The target was a DUF6881 domain-containing protein from Clostridium: MEYVKYIWIHNFEDEPILIYSELDKERNETRKVEFYKNGKTGCATDRMKHHTFLGLEPMPSIEQINEFEEFFAIPISNEEFEIVWKENAQKIIEKVHQE

The starting binder was a nanobody, numbered sequentially along its chain: QVQLVESGGGLVQAGDSLRLSCAASGRTSSIFMMAWFRQAPGKEREFVAAIRRSSGNTYYADSVRGRFTISKDNAKNTVNLRMNSLKSEDTAIYYCAASVDHTSGLYYFEGIYSYWGQGTQVTVSS

Predicted complex (target, then binder):
């Protein structure tokens, strides 16, 4: 698995500003967490969609993303991704199962 | 499937305006993004502009920002590119593209677009 964080600089209210993605060997998203200016979060897996959903096409390389000035992408560790995932997505998954 | 047909290309002089149209047919309800890319002779295909179908948010390459305007007509399932203040550097084949994919702001990258038109030639003479 590879883990990517990217910042997207823009003035839209309904687009995320910070994205965390877990990628398989083919660079397909397997988990995602998104943050918006208003404090809203989105997260997704292949079985769960909350305010967003996984991309269907492989993610561009970090170098390709960084060719555009409005993006800043870096690789991150599994540990950093898991902290963000647990804080933002795990509660939602647990609430869905607490019926 | 989705089929895309571009129209409106032609030969114009520098400083002129031109309007391209892209008509979508088939399973158009699945379309999330529509975009224009262009390819000049001897160059790689590059992003020009995109529009998010639901919100109408628009995205532009720096080279066309302020000169080109992308817009949509959901009733006709069309997307338009109004190109003002054309330059010889704008000479290219212009392609319409559509994505059913949500890649969180990565709309500038041709790899996320699954459907492509045949292209329409725009030639800007000096």
């Amino acid at each position: 698995m590879e883990y990517v964080k990217y910042i997207w600089i823009h003035n839209f209210e309904d687009e995320p500003i910070l994205i965390y993605s877990e990628l398989d060997k083919e660079r397909n998203e397997t988990r995602k967490v998104e943050f918006y200016k208003n404090g809203k979060t989105g997260c997704a897996t292949d079985r769960m969609k909350h305010h967003t959903f996984l991309g269907l096409e492989p993610m561009p390389s970090i170098e390709q993303i960084n060719e555009f000035e409005e993006f800043f992408a870096i690789p991150i560790s599994n540990e950093e991704f898991e902290i963000v995932w647990k804080e933002n997505a795990q509660k939602i998954i647990e609430k869905v199962h607490q019926e | 499937q989705v089929q895309l047909v571009e129209s409106g290309g032609g030969l114009v002089q520098a400083g002129d305006s031109l309007r391209l149209s892209c008509a979508a047919s088939g399973r158009t309800s699945s379309i999330f993004m529509m975009a224009w890319f262009r390819q000049a002779p001897g160059k790689e295909r590059e992003f020009v502009a995109a529009i998010r179908r639901s919100s109408g948010n628009t995205y532009y390459a720096d080279s066309v920002r302020g000169r080109f305007t992308i817009s949509k007509d959901n009733a006709k399932n069309t997307v338009n590119l109004r190109m003002n203040s054309l330059k010889s550097e704008d000479t290219a084949i212009y392609y319409c593209a559509a994505s059913v994919d949500h890649t969180s702001g990565l709309y500038y990258f041709e790899g996320i677009y699954s459907y492509w038109g045949q292209g329409t030639q725009v030639t800007v003479s000096s």

All structures and outcomes described here were computed, and none was confirmed by experiment.

## Design 1: Phe109Asn

The binder's Phe109, in CDR3, lay against the target's Pro60, Gln64, Ile65 and Phe68. Changing it to asparagine was predicted to be harmful. Asn109 reached only Pro60, probably because a small polar amide could not cover this largely hydrophobic patch.

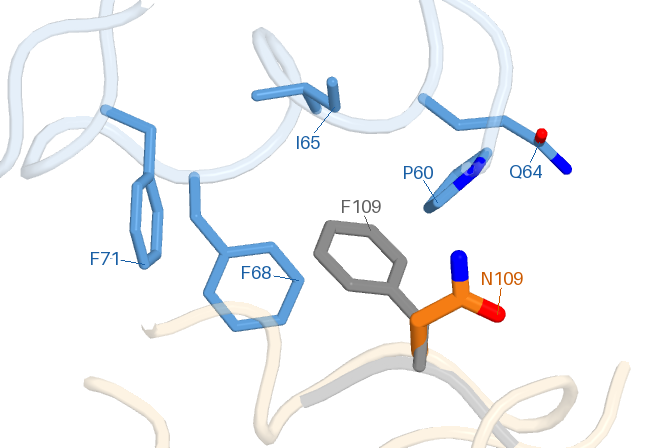
Phe109Asn beside the target's Pro60, Gln64, Ile65, Phe68 and Phe71, with the old side chain gray, the new one orange and target residues blue. Dashes in these pictures mark polar contacts in a single prediction; the text goes by what most predictions agree on, which may be fewer bonds.

## Design 2: Thr58Lys

In the binder's CDR2, Thr58 only grazed the target's Phe12. Lysine here was predicted to be harmless but offered no gain. Its contact was just as faint, suggesting a position at the margin of the interface.

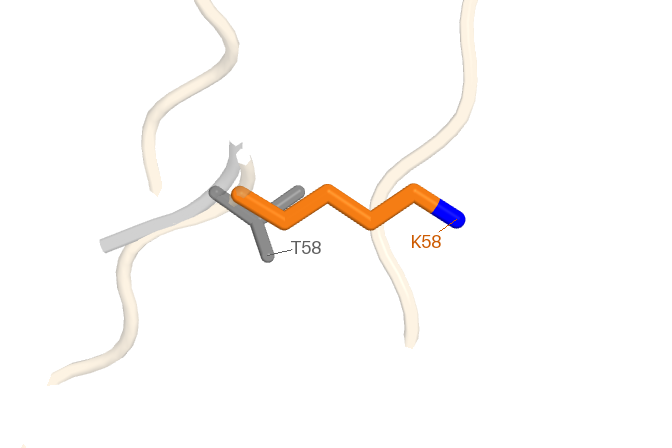
Thr58Lys, with no target residue near enough to draw.

## Design 3: Tyr59Ile and Phe109Thr

Two aromatic binder residues were replaced together. Tyr59, in CDR2, had rested on the target's Trp8 and Phe12 and hydrogen-bonded to Glu15, while Phe109 had covered the patch around Ile65. The pair was predicted to be harmful. No reliable binding arrangement emerged; losing both rings was a plausible cause, but their effects could not be separated.

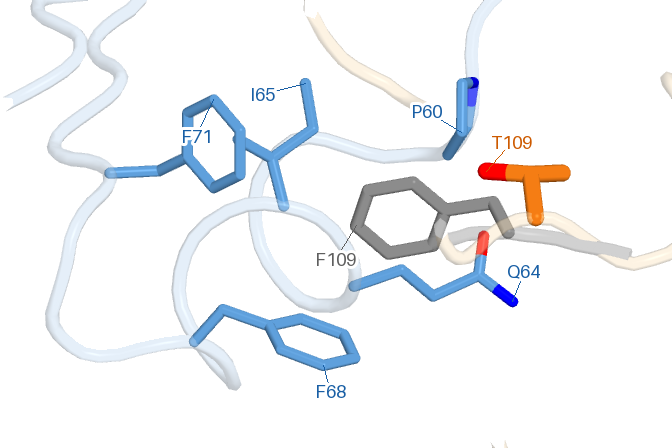
Phe109Thr with the target's Pro60, Gln64, Ile65, Phe68 and Phe71.

## Design 4: Thr58Ser

Serine removed a methyl group from the binder's Thr58, at the fringe of the target's Phe12. The change was predicted to be neutral, and the starting nanobody remained the best design so far. Ser58 still brushed Phe12. The binder's Arg52 lost its packing on the target's Glu15 and its hydrogen bond to the Asp14 backbone, at no evident cost.

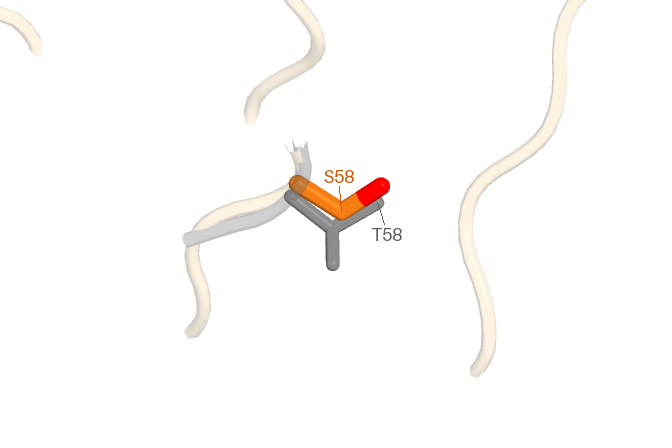
Thr58Ser, with no target residue within drawing range.

## Design 5: Thr103Asn

The binder's Thr103, in CDR3, made a hydrogen bond through its backbone to the target's Tyr6. Asparagine in its place was predicted to be helpful, and this became the best design so far. Asn103 lost that bond and only skimmed the target's Tyr6, Gly55 and Glu57, so the contacts did not explain the gain.

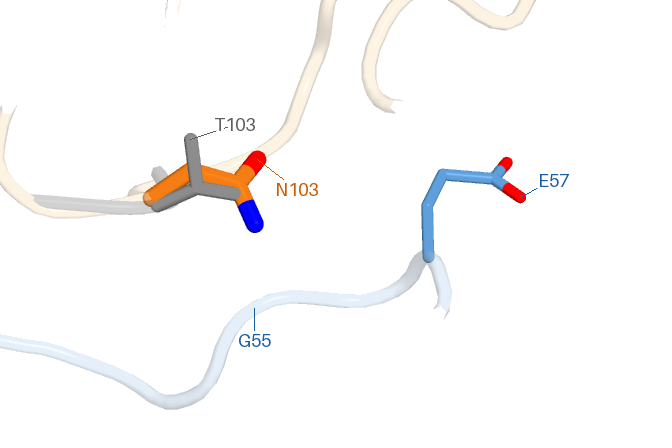
Thr103Asn near the target's Gly55 and Glu57.

## Design 6: Phe32Gln

In the binder's CDR1, Phe32 leaned on the target's Phe53. Exchanging it for glutamine was predicted to be harmless, though without benefit, and was not kept. Gln32 made no lasting contact, implying that this pairing of rings contributed little.

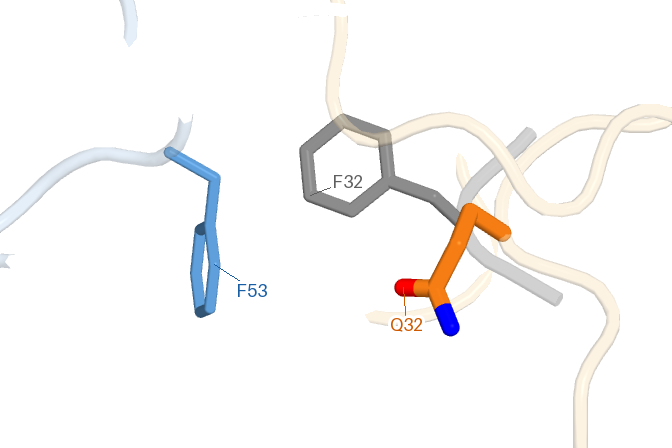
Phe32Gln beside the target's Phe53.

## Design 7: Ser104His

The binder's Ser104, in CDR3, touched the target's Ile19 and hydrogen-bonded to Lys32, Glu34 and, through its backbone, Tyr6. A histidine there was predicted to be harmful. His104 gave up all these partners, instead bonding to the target's Glu15 and resting on Pro16. The ring was probably too large for the polar niche that held serine.

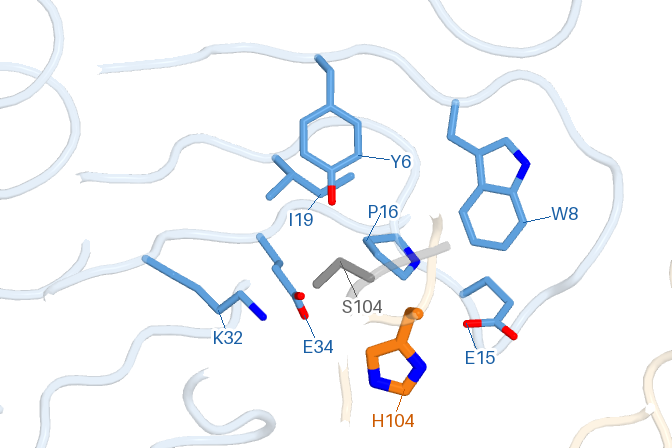
Ser104His among the target's Tyr6, Glu15, Pro16, Ile19, Lys32 and Glu34.

## Design 8: Tyr108Ser

Tyr108, in the binder's CDR3, lay across the target's Phe68, Glu70 and Phe71 and hydrogen-bonded to Glu70. Shortening it to serine was predicted to be very harmful. Ser108 touched only Phe68. Although it kept a hydroxyl, it apparently lacked the length to span both target rings and reach the carboxylate.

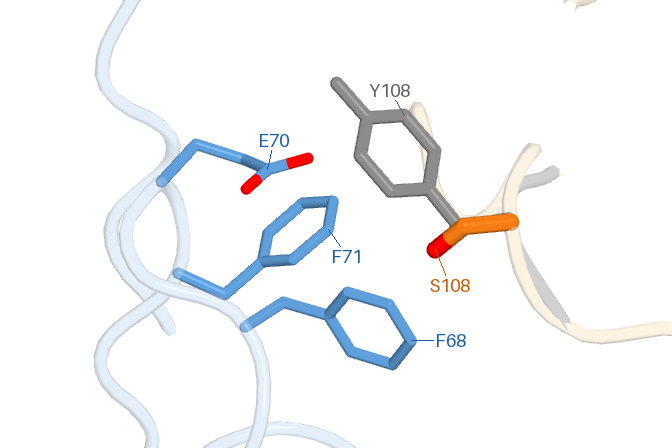
Tyr108Ser with the target's Phe68, Glu70 and Phe71.

## Design 9: Leu106Phe

The binder's Leu106, in CDR3, nestled among the target's Tyr6, Met59, Ile65 and Phe71. Enlarging it to phenylalanine was predicted to be harmful. Phe106 kept those partners and added Pro60, but the binder's Ser104 lost its backbone bond to Tyr6. The rigid ring may have displaced the neighboring loop.

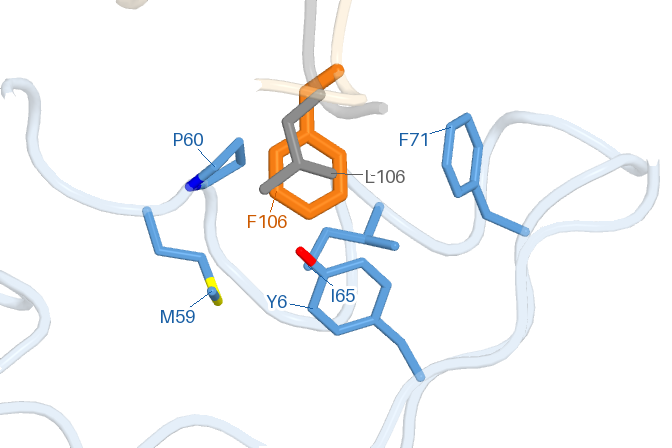
Leu106Phe among the target's Tyr6, Met59, Pro60, Ile65 and Phe71.

## Design 10: His102Phe and Ser104Gln

The binder's His102, in CDR3, met the target's Phe53 and hydrogen-bonded to Thr52 and, through its backbone, Lys32; Ser104 occupied the niche by Lys32 and Glu34. Together, phenylalanine at 102 and glutamine at 104 were predicted to be severely harmful. The complex could not be modelled with confidence. Lost hydrogen bonding at 102, crowding at 104, or both could have been responsible.

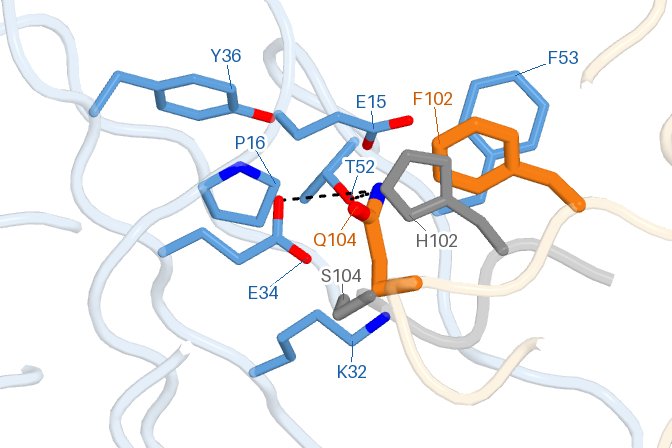
His102Phe and Ser104Gln near the target's Glu15, Lys32, Glu34, Thr52 and Phe53.

## Design 11: Arg52Tyr and Asp101Glu

In the binder's CDR2, Arg52 formed a salt bridge with the target's Glu15 and a hydrogen bond to the Asp14 backbone. Asp101, in CDR3, sat against the target's Gly55 and Leu56 and bonded to the backbone of Leu56 and Glu57. Replacing both was predicted to be highly harmful. The binder's placement became uncertain. Tyrosine could not form the salt bridge, and the longer glutamate may have overshot the backbone, but neither change was tested alone.

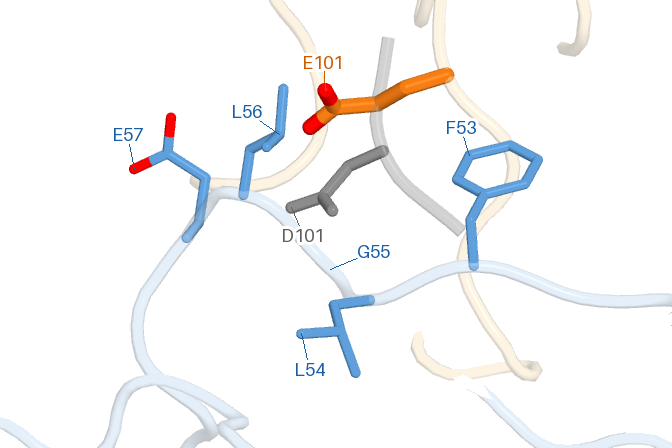
Asp101Glu beside the target's Gly55, Leu56 and Glu57.

## Design 12: Ser114Arg

The binder's Ser114, late in CDR3, hydrogen-bonded to the target's Glu57. Arginine was predicted to be neutral here and was not adopted. Arg114 formed a salt bridge with Glu57, while the binder's Tyr107 replaced Tyr108 as the partner of the target's Glu70. The new ion pair may have been too exposed to water to outperform a hydrogen bond.

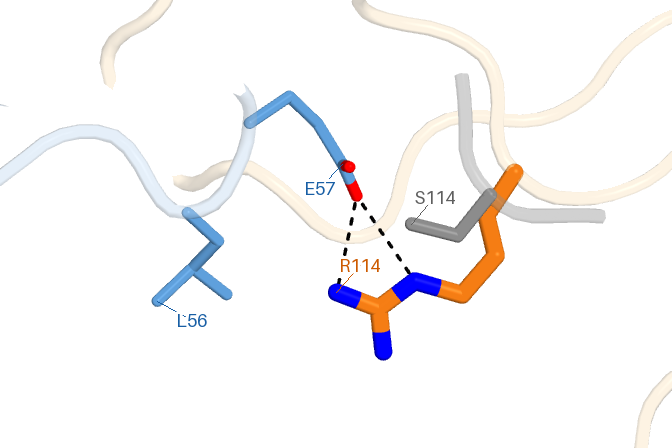
Ser114Arg with the target's Leu56 and Glu57.

## Design 13: Gly111Glu and Ser114Asn

Both binder positions lay in CDR3 near the target's Glu57, which Gly111 grazed and Ser114 hydrogen-bonded. The combination was predicted to be harmful. Asn114 preserved the bond, while Glu111 lightly touched the target's Glu57 and Gln64. Charge repulsion or the loss of glycine's flexibility might have mattered, though neither change could be singled out.

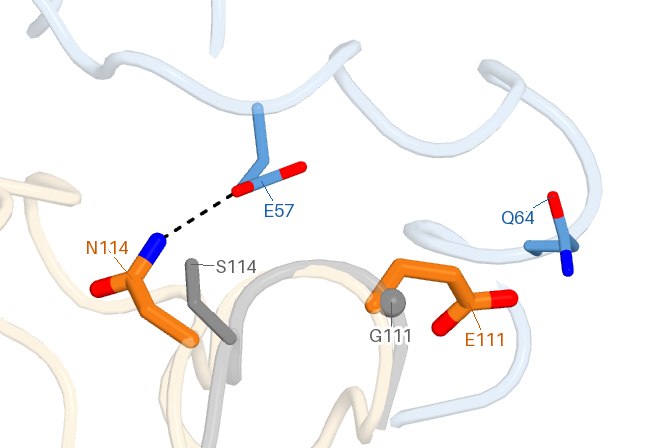
Gly111Glu and Ser114Asn near the target's Glu57 and Gln64.

## Design 14: Leu106Trp

Tryptophan replaced the binder's Leu106 among the target's Tyr6, Met59, Ile65 and Phe71. This change was predicted to be harmful. Like phenylalanine, Trp106 added Pro60 to those contacts, yet the binder's Phe32 came away from the target's Phe53. The two results suggested that leucine already filled the available space.

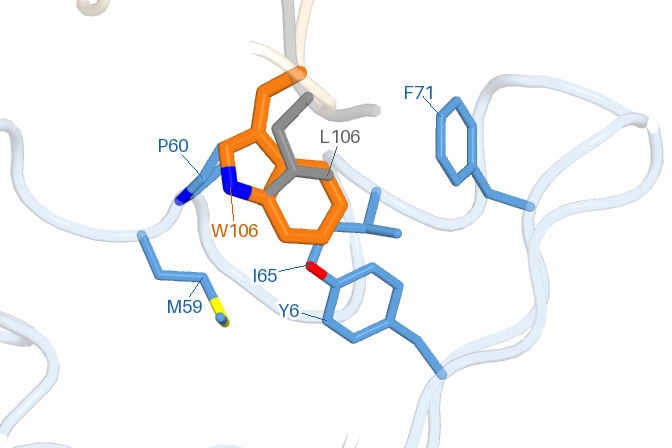
Leu106Trp among the target's Tyr6, Met59, Pro60, Ile65 and Phe71.

## Design 15: Tyr59Gly and Tyr107Ser

The binder's Tyr59 and its CDR3 residue Tyr107 both rested on the target's Trp8, with Tyr59 also engaging Phe12 and Glu15. Trimming them to glycine and serine was predicted to be harmful. Neither replacement stayed in contact. New interactions, from the binder's Phe47 to the target's Phe68 and from the binder's Arg65 to the target's Glu70, apparently could not offset the paired loss.

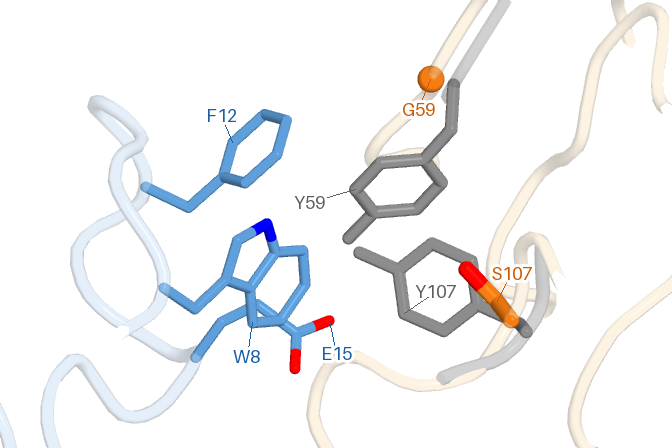
Tyr59Gly and Tyr107Ser with the target's Trp8, Phe12 and Glu15.

## Design 16: Thr58Ala and Gly105Phe

The binder's Thr58 brushed the target's Phe12, and Gly105, in CDR3, made only glancing contact with the target's Trp8 and Phe71. Alanine at 58 with phenylalanine at 105 was predicted to be helpful, and both entered the best design so far.

Ala58 remained peripheral, whereas Phe105 settled against the target's Tyr6, Trp8, Ile19, Met59 and Phe71. The binder shifted: its Asn103 gained hydrogen bonds to the target's Glu29 and Lys32, its Ser104 gained one to Glu15, and its His102 lost those to Lys32 and Thr52. Filling a hydrophobic hollow that glycine left empty was a plausible explanation, although neither change was isolated.

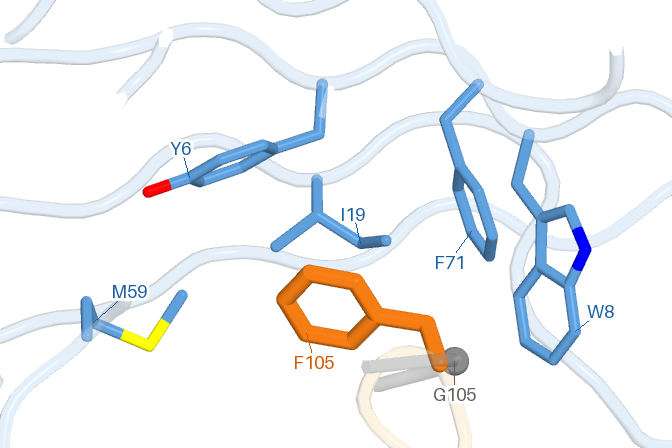
Gly105Phe among the target's Tyr6, Trp8, Ile19, Met59 and Phe71.

## Design 17: Ser114Asp

After that shift, the binder's Ser114 only just reached the target's Glu57. Changing it to aspartate was predicted to be harmful. Asp114 brought its negative charge close to Glu57, and repulsion was the likely cause, consistent with the earlier tolerance of arginine.

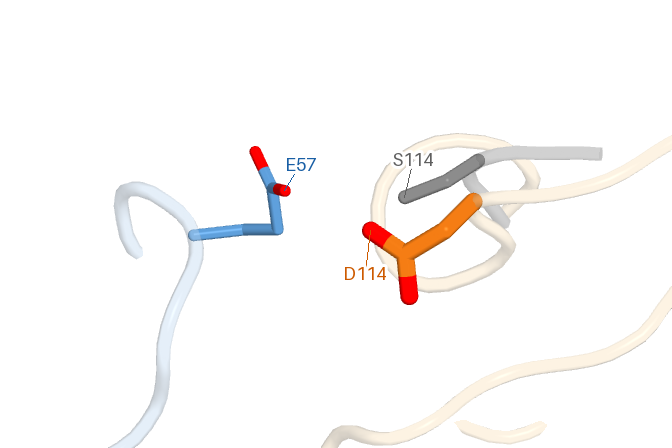
Ser114Asp beside the target's Glu57.

## Design 18: Tyr108Arg

The binder's Tyr108 now lay on the target's Phe68 and Phe71, without its earlier bond to Glu70. Arginine was predicted to be very helpful and was kept. Arg108 retained both ring contacts and formed a salt bridge with Glu70. The binder's Phe105 gained packing on the target's Ile65, and its Phe109 on Phe68 and Phe71, although its Asn103 lost the bonds to Glu29 and Lys32. Arginine probably supplied the reach that serine lacked, along with a complementary charge.

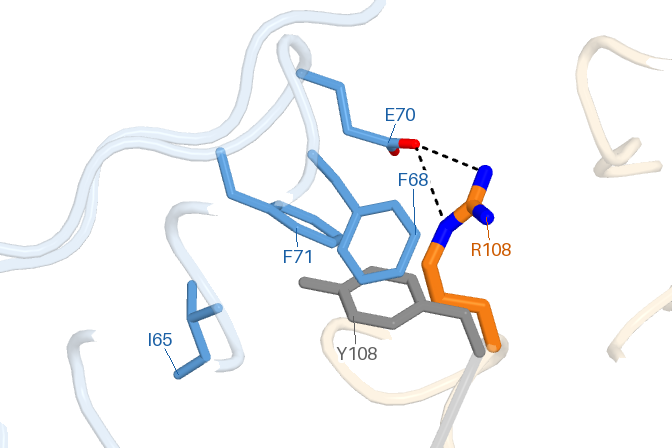
Tyr108Arg with the target's Ile65, Phe68, Glu70 and Phe71.

## What the predictions favored

Design 18 was the best overall. It carried Thr58Ala, Thr103Asn, Gly105Phe and Tyr108Arg, and its confidently modelled interface was predicted to be far better than the starting one.

Its sequence was: QVQLVESGGGLVQAGDSLRLSCAASGRTSSIFMMAWFRQAPGKEREFVAAIRRSSGNAYYADSVRGRFTISKDNAKNTVNLRMNSLKSEDTAIYYCAASVDHNSFLYRFEGIYSYWGQGTQVTVSS

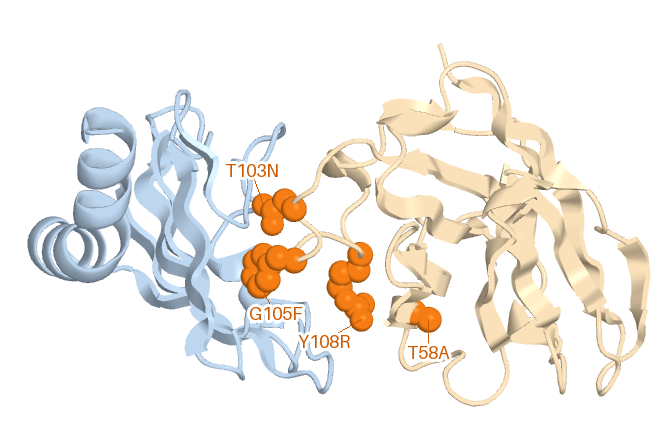
The final complex, with the target pale blue, the binder pale orange and the side chains that differ from the start as orange spheres.

The predictions favored a CDR3 that covered the target's hydrophobic surface with side chains of matching size: Phe105 in the hollow by Tyr6, Trp8 and Ile19, Leu106 against Met59 and Pro60, and Phe109 over Ile65 and Phe68. Binder position 108 called for a long side chain, best of all an arginine that could lie on the target's rings and pair with Glu70. Asparagine was preferred to threonine at 103, for unclear reasons.

Around this core, the favored binder kept Tyr59 and Tyr107 on the target's Trp8, Arg52 and Asn57 at the acidic Asp14 and Glu15, Asp101 against the Leu56–Glu57 backbone, and His102 on Phe53. Evidence for these was weaker, since they were changed only in pairs or, for Asn57, not at all. Binder positions 32 and 58 appeared tolerant.

The predictions argued against bulky side chains at binder position 104, aromatic rings at 106, small polar residues at 108 or 109, and negative charge beside the target's Glu57.